Mutating a nanobody against an Acinetobacter reductase

The target is NADPH-dependent 7-cyano-7-deazaguanine reductase from Acinetobacter.

Target sequence, possibly one domain of the protein: MNEEEQVLKFIDPNNIVVTLKTTNNFETAELTDQRGIVYYLKRVKTKNGIRLENGNTSIHFNSGSGILKIGQGRPIKVIEVKS

Starting nanobody, numbered sequentially and not by an antibody scheme: EVQLVESGGGLVQPGGSLRLSCAASRFIFSNTESYWVRQAPGKGLEWVSEINSYGGTIKYPDSVKGRFTISRDNAKNTLYLQMNSLRPEDTAVYYCAAFEAIYDGGGDYDLQIYRGQGTLVTVSS

Co-folded model of the target and the binder:
């Protein structure tokens, strides 16, 4: 299979699952929340890991752990689920 | 290279106890929030416990509350998980992790995350 698509899933302690999908190595990505709402994020510079954001929605992750903020919600800690 | 090392896993009977340790090196452990996660055979990762950098805020999911106790000793750069009243469903590889948000002067931050290789806990008759 010759695809550039990467899909990551993240969970928090409350079983909230989000999906991060990219086709350009996280220069942009689609974040899909538990309700199926899609947020279109762009990568921003960071010292460590990968951070993507659009307005008040962001995800910043490194080595399978990260911080997720969806809209006006509180920032929450998340862990990547490996398939 | 390896910055967190878990130990203390093993085979234990139901109702038994184990204490896991996580030794930190090559970063400032006292600046980090820390947590334990586990992965049972064939299952996804599950949060087990978390503790802030100074030990003042501690959280547990209902599946382990009252049985597990997280603690930290910043002078020894060590995170602990005391597991009591163990059940077969607690069988898993247990990982410690630490992360730190480092804020710059522009209202932004960088994230540094560390995770160990895991220690196996088997709870079986």
């Amino acid at each position: 299979m010759n695809e550039e698509e990467q899909v990551l899933k993240f969970i928090d302690p409350n079983n909230i699952v989000v999906t991060l999908k990219t086709t350009n190595n996280f220069e942009t990505a689609e974040l899909t929340d538990q309700r199926g709402i899609v947020y279109y994020l762009k990568r921003v510079k960071t010292k460590n890991g990968i951070r993507l954001e659009n307005g008040n929605t962001s995800i910043h992750f490194n080595s399978g752990s990260g911080i997720l903020k969806i809209g006006q919600g509180r920032p929450i800690k998340v862990i990547e689920v490996k398939s | 290279e390896v910055q967190l090392v878990e130990s203390g896993g093993g085979l234990v009977q139901p109702g038994g106890s184990l204490r896991l340790s996580c030794a930190a090196s090559r970063f400032i452990f006292s600046n980090t929030e820390s947590y334990w996660v586990r992965q049972a055979p064939g299952k996804g990762l599950e949060w087990v416990s978390e503790i802030n950098s100074y030990g003042g805020t501690i959280k547990y999911p209902d599946s382990v509350k009252g049985r597990f106790t997280i603690s930290r000793d910043n002078a020894k750069n060590t995170l602990y998980l005391q597991m009591n009243s163990l059940r077969p469903e607690d069988t898993a590889v247990y990982y410690c992790a630490a992360f730190e948000a480092i804020y710059d002067g522009g209202g932004d931050y960088d994230l540094q995350i560390y995770r160990g290789q895991g220690t196996l806990v088997t709870v079986s008759s």

Every structure here is predicted, and every effect on binding comes from a model's assessment of the interface, not from measurement.

The first variant carries E33D, which shortens an acidic side chain in the nanobody's CDR1. The starting design has no reliable placement on the target, so E33 has no contacts to assign. The variant scores level with its parent, meaning the best design so far, and the mutation is not kept. Its placement is uncertain too.

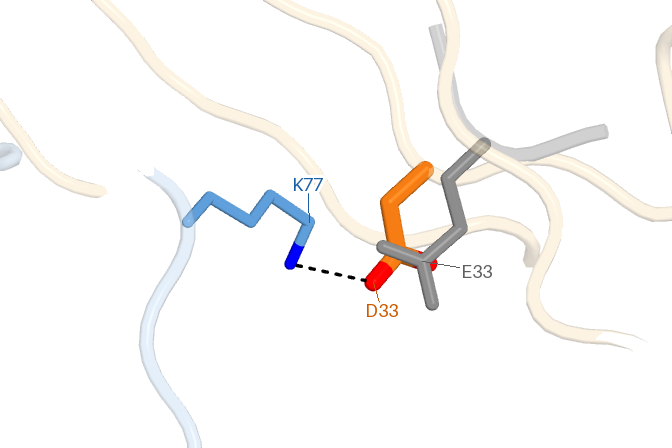
E33D near target K77, with the old side chain in gray, the new one in orange and target residues in blue. Here and below, any dashes link polar atoms that lie close in one sampled model; the text goes by what most predictions agree on, which may be fewer bonds.

E50D makes the same shortening in CDR2, where the partners of E50 are likewise unknown. Again the result is about even with the parent, which stays. The model still cannot settle on how the two proteins meet.

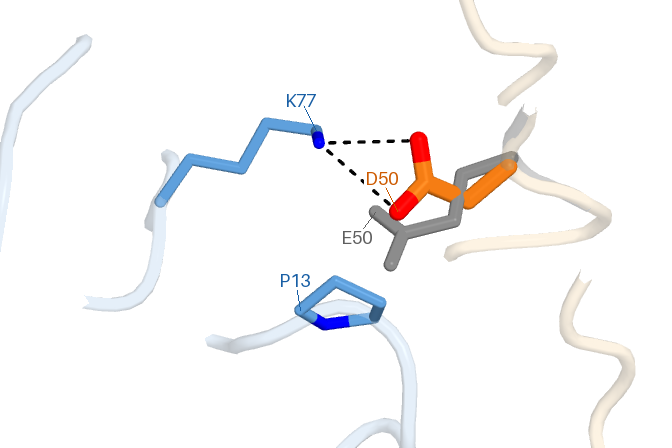
E50D with target P13 and K77, the old binder laid onto the new pose.

E50H and Y109E together replace the CDR2 acid with histidine and put an acid in place of a CDR3 tyrosine. Neither old residue has dependable contacts. This variant scores below the parent and is dropped. With no trustworthy structure for either design, the decline cannot be explained or assigned to one mutation.

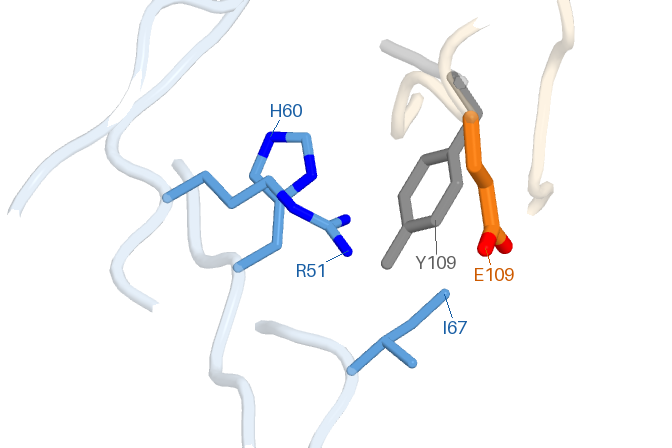
Y109E with target R51, H60 and I67.

Y109F and L111F place two phenylalanines in CDR3 of the still unplaced parent, removing a hydroxyl at one position and adding bulk at the other. The pair scores about the same as the parent and is set aside. No clear binding mode emerges.

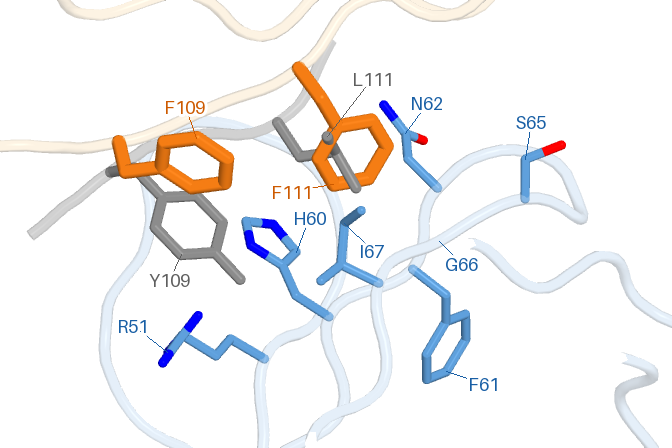
L111F and Y109F with target R51, H60, F61, N62, S65, G66 and I67.

I113T exchanges a hydrophobic CDR3 residue, whose partners are undefined, for a smaller and polar one. It makes no appreciable difference, and the starting design remains the parent. Because the pose is still uncertain, this tie says little about what the position would prefer in a formed interface.

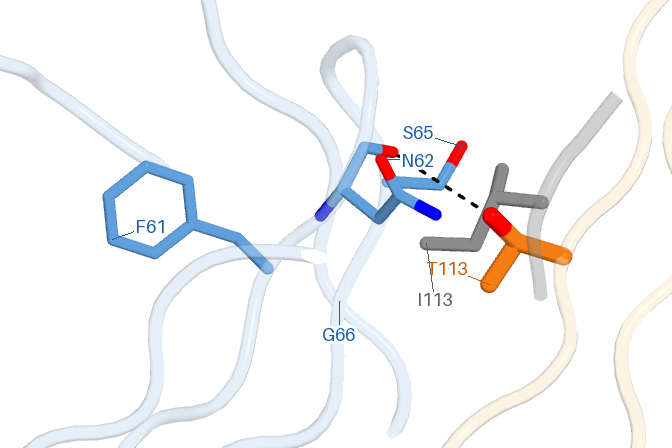
I113T with target F61, N62, S65 and G66.

F99E replaces an aromatic ring near the start of CDR3, again without assignable contacts, with a negative charge. The result falls below the parent and is discarded. Losing a nonpolar surface could be the cost, but the variant offers no reliable pose in which to check that idea.

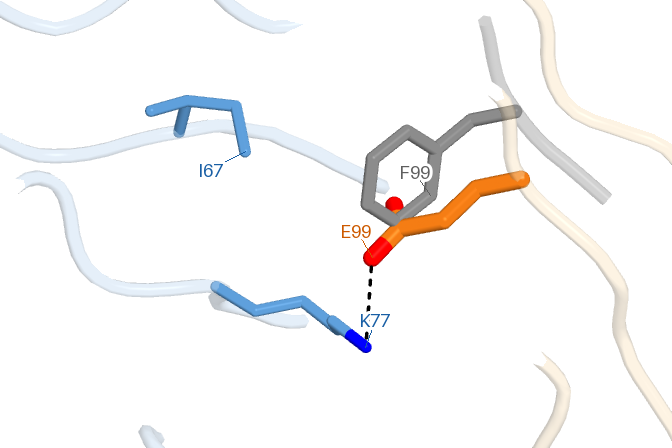
F99E with target I67 and K77.

E100R and A101Y change neighboring CDR3 residues that have no established partners, reversing a charge and growing a methyl group into a phenol. The variant scores above the parent, and both mutations are carried forward. A defined pose now appears, in which Y101 hydrogen-bonds to target R51 and lies against target H60 and I67, while R100 makes no consistent contact with the target. Tyrosine plausibly suits this mixed patch because its ring covers nonpolar surface and its hydroxyl can meet a polar partner. Still, the mutations arrive together, and R100 could contribute through overall charge or loop shape.

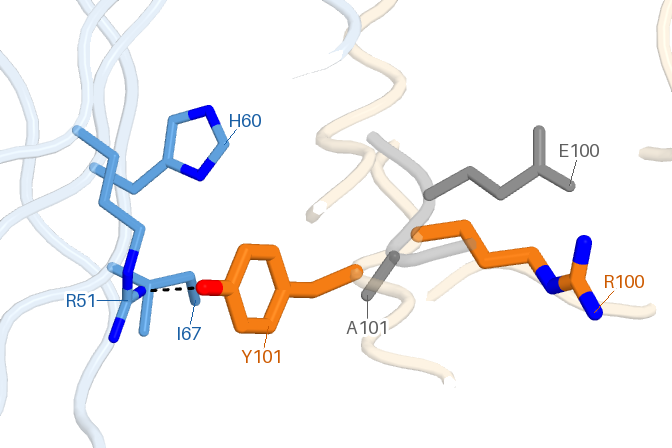
A101Y and E100R with target R51, H60 and I67.

Y101F and Y109F remove the hydroxyls from two CDR3 tyrosines. In the parent, Y101 has the contacts just described, while Y109 rests on target R51 and forms a backbone-to-backbone hydrogen bond with target K47. The double mutant scores below the parent and is not kept. The model can no longer place it with confidence. Loss of the bond from Y101 to target R51 is a reasonable suspect, although neither mutation is tested alone.

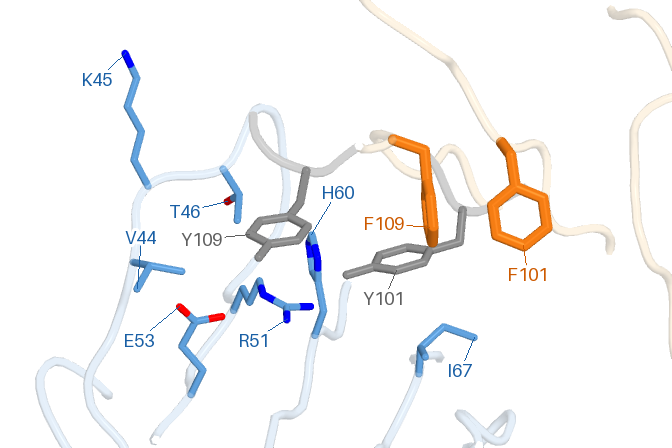
Y109F and Y101F, laid onto the parent's pose, with target V44, K45, T46, R51, E53, H60 and I67.

Y35L puts leucine in place of a CDR1 tyrosine that hydrogen-bonds to target S65. It scores below the parent, so Y35 stays. The pose becomes uncertain here as well. Leucine has neither the hydroxyl nor the long, flat ring of tyrosine, and either loss could account for the result.

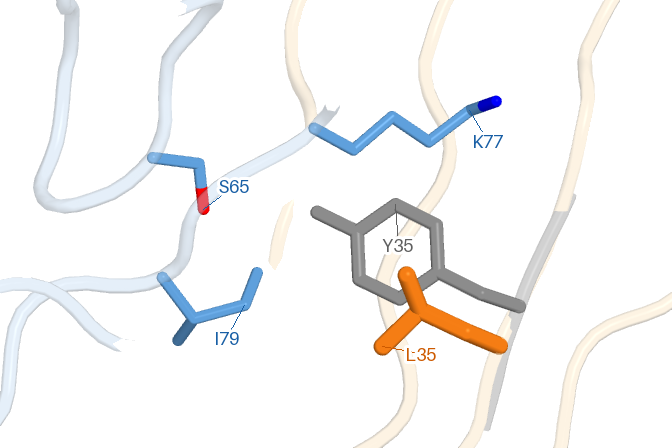
Y35L with target S65, K77 and I79.

Y109S removes the CDR3 ring that rests on target R51, at the position whose backbone pairs with target K47. This variant scores above the parent and takes its place. S109 preserves the backbone bond, and other contacts rearrange. Nanobody Y103 now lies against target R51, the backbone of nanobody L111 bonds to target N62, and nanobody E33 replaces E50 in packing against target K77. A backbone bond does not require a large side chain, and a small one may leave room for the rest of the loop to settle onto the target.

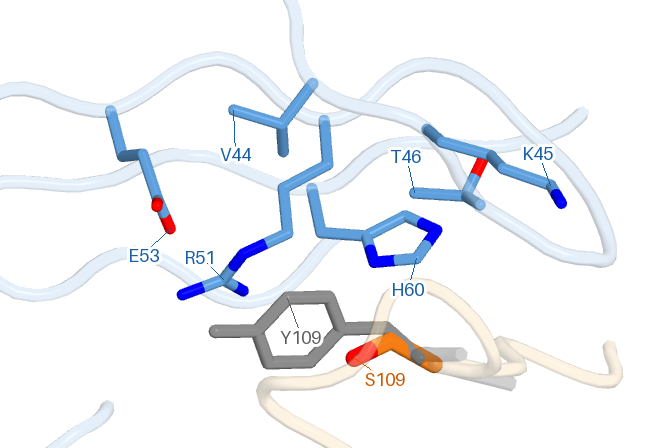
Y109S with target V44, K45, T46, R51, E53 and H60.

E33D is now tried in a parent where E33 packs against target K77 and forms a salt bridge with it. The variant scores above that parent and is adopted. D33 makes the same kinds of contact, so the contacts alone do not explain the gain, though a shorter acid may give up less flexibility when it pairs with lysine. The same mutation is neutral in the starting design, which shows how much an outcome can depend on the surrounding sequence.

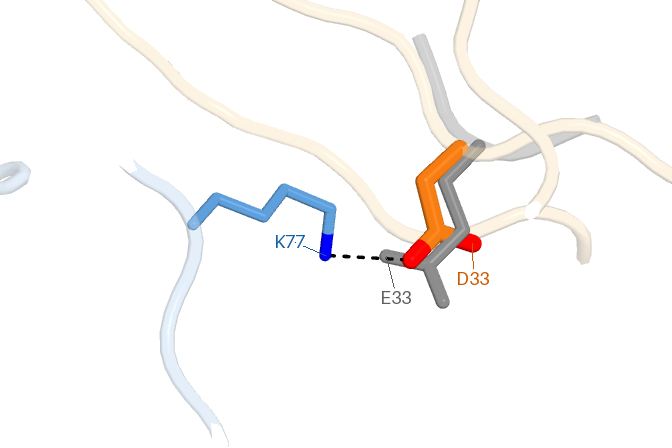
E33D with target K77.

S109W puts tryptophan in place of the CDR3 serine whose backbone bonds to target K47. The variant comes in below the parent, and serine is retained. W109 only grazes target R51 and H60, and the backbone bond is gone. Nanobody Y103 also leaves target R51, while nanobody G107 and L111 lose their backbone bonds to target T46 and N62, respectively. Together with the gain from replacing tyrosine with serine, this suggests that a bulky ring here keeps the neighboring loop from seating.

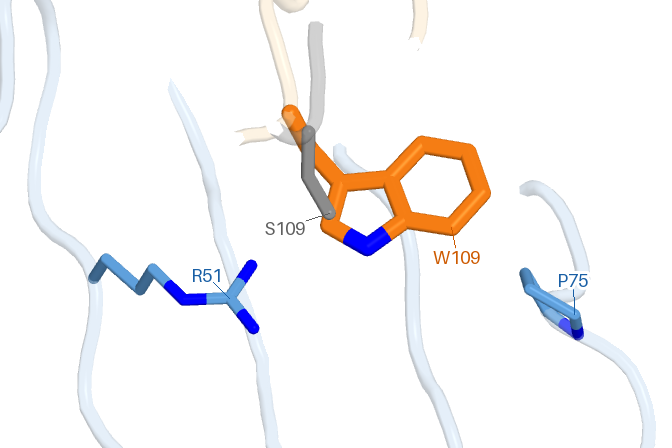
S109W with target R51 and P75, the old binder laid onto the new pose.

G105P and D110T both alter CDR3. G105 has no lasting contact with the target, whereas D110 lies against target K47 and hydrogen-bonds to target N48. Together they score above the parent, and both are kept. P105 also lacks a steady partner, and T110 retains the packing on target K47 without the hydrogen bond. No new contact accounts for the improvement. Proline and the branched threonine may restrict the loop to a useful shape, but their contributions cannot be separated.

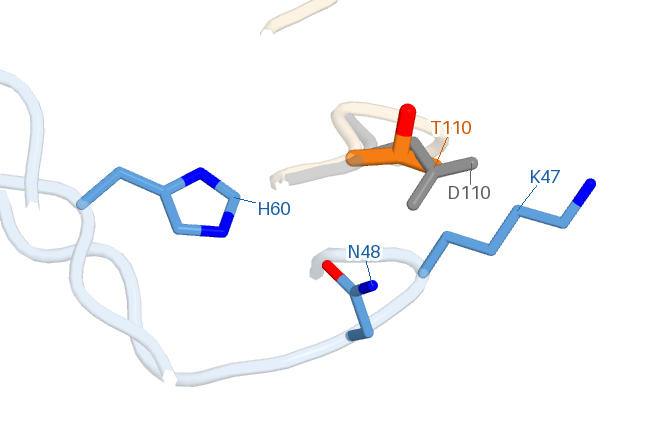
D110T with target K47, N48 and H60.

D108G strips the side chain from a CDR3 aspartate that just brushes target K47. It scores on a par with the parent, so D108 remains. G108 has a similarly faint contact, and elsewhere nanobody R115 loses a hydrogen bond to the backbone of target S63. The aspartate seems to contribute little, a reminder that an acid near a lysine does not necessarily form a useful pair.

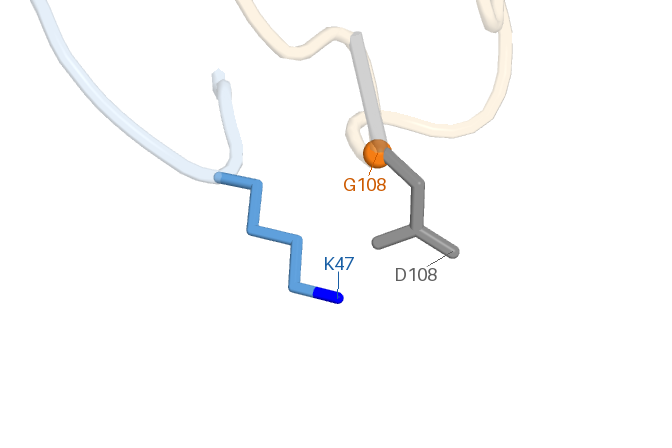
D108G with target K47.

S109T and I113Q add a methyl branch to the serine that pairs with the backbone of target K47, and substitute an amide for the isoleucine that rests against target S65. This CDR3 variant scores far below the parent and is rejected. Q113 stays against target S65 and gains hydrogen bonds to it and to the backbone of target G64, but the whole nanobody shifts. T109 lies on target I67 and no longer bonds to target K47. Nanobody Y35, V37 and W47 lose contacts with target S65, I79 and K77, respectively, while nanobody W47, F99 and I102 pick up target N15, I79 and N48. The new contacts apparently fail to make up for the displaced ones. Crowding at position 109 would fit the earlier results, but either mutation could be responsible.

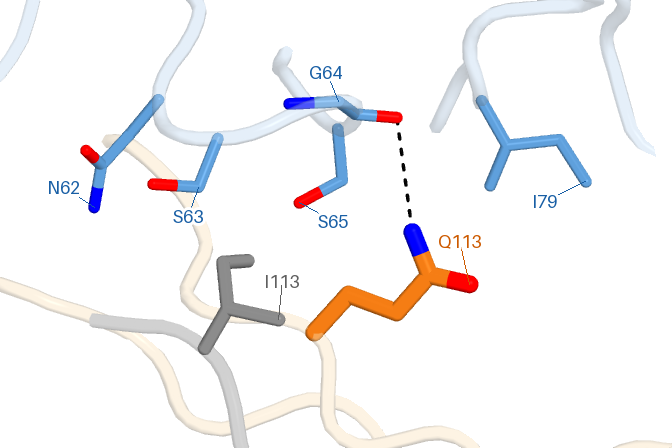
I113Q with target N62, S63, G64, S65 and I79.

Y103L swaps the CDR3 tyrosine lying against target R51 for leucine. Scoring below the parent, it is not carried forward. L103 hardly reaches the arginine. A flat aromatic ring can lie along an arginine side chain and interact favorably with its positive charge, which the shorter, aliphatic leucine probably cannot reproduce.

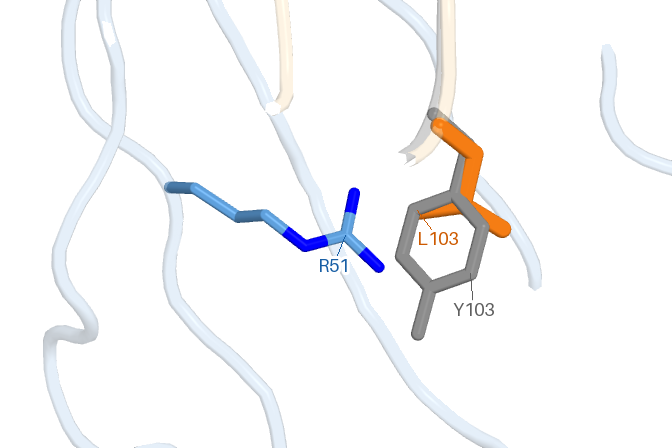
Y103L with target R51.

I113D introduces an acid at the CDR3 position where isoleucine leans on target S65. The variant scores above the parent and replaces it. D113 remains against target S65, hydrogen-bonds to it and forms a salt bridge with target K77. Nanobody D33 gives up its packing and salt bridge with that lysine, and nanobody Y35 trades its bond to target S65 for packing against target K77. Nanobody L45 and K59 gain contacts with target I79 and P13, respectively. Aspartate likely suits this spot because one short side chain can engage both a serine and a lysine.

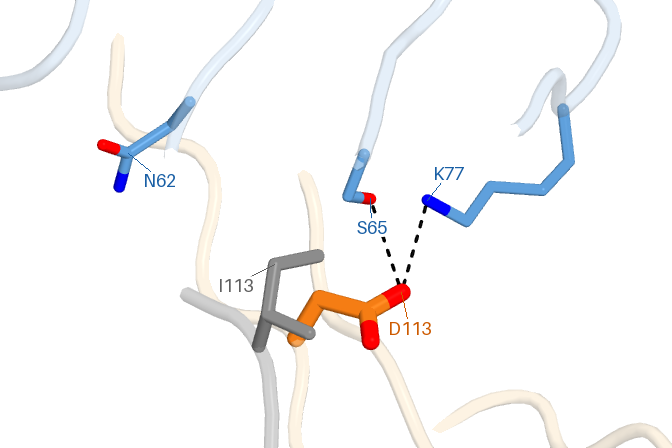
I113D with target N62, S65 and K77.

This last variant is the best overall, carrying E33D, E100R, A101Y, G105P, Y109S, D110T and I113D. It scores far above the starting design, and its interface is predicted with confidence.

Final nanobody: EVQLVESGGGLVQPGGSLRLSCAASRFIFSNTDSYWVRQAPGKGLEWVSEINSYGGTIKYPDSVKGRFTISRDNAKNTLYLQMNSLRPEDTAVYYCAAFRYIYDPGGDSTLQDYRGQGTLVTVSS

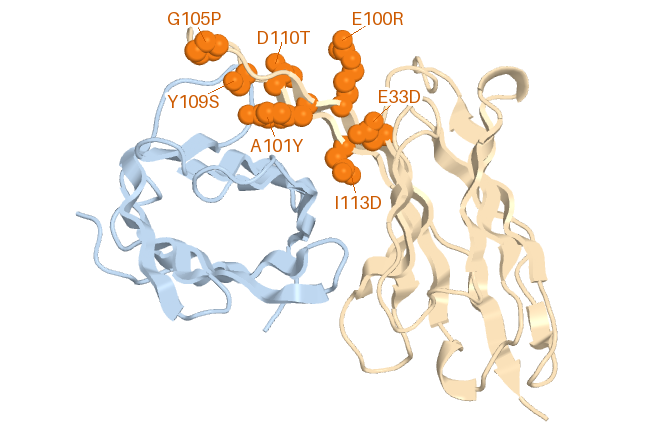
The final complex, with the target in pale blue, the nanobody in pale orange and side chains that differ from the start as orange spheres.

The predictions favor a binder that lays aromatic side chains across the target's strands. Nanobody Y101 covers target H60 and I67 and hydrogen-bonds to target R51 and H60, while nanobody Y103 lies along target R51. Nanobody F99 meets target I67 and K77, and nanobody Y35 meets target K77 and I79. Since Y35 ends up without its hydrogen bond, its ring may be the more important feature. Nanobody L111 nestles against target H60 to N62 and S65 to I67. The framework contributes nonpolar surface too, with V37, L45 and W47 gathering on target I79 and W47 extending to target I11, D12 and P13, although no variant tests these framework positions.

The predictions also favor a short acid at nanobody position 113, within reach of target S65 and K77, and a small residue at position 109, where serine and the nearby G107 pair with the backbone of target K47. They argue against a bulky ring at 109, leucine at 35 or 103, an acid at 99, removing the hydroxyls at 101 and 109 together, and especially the combination of S109T and I113Q.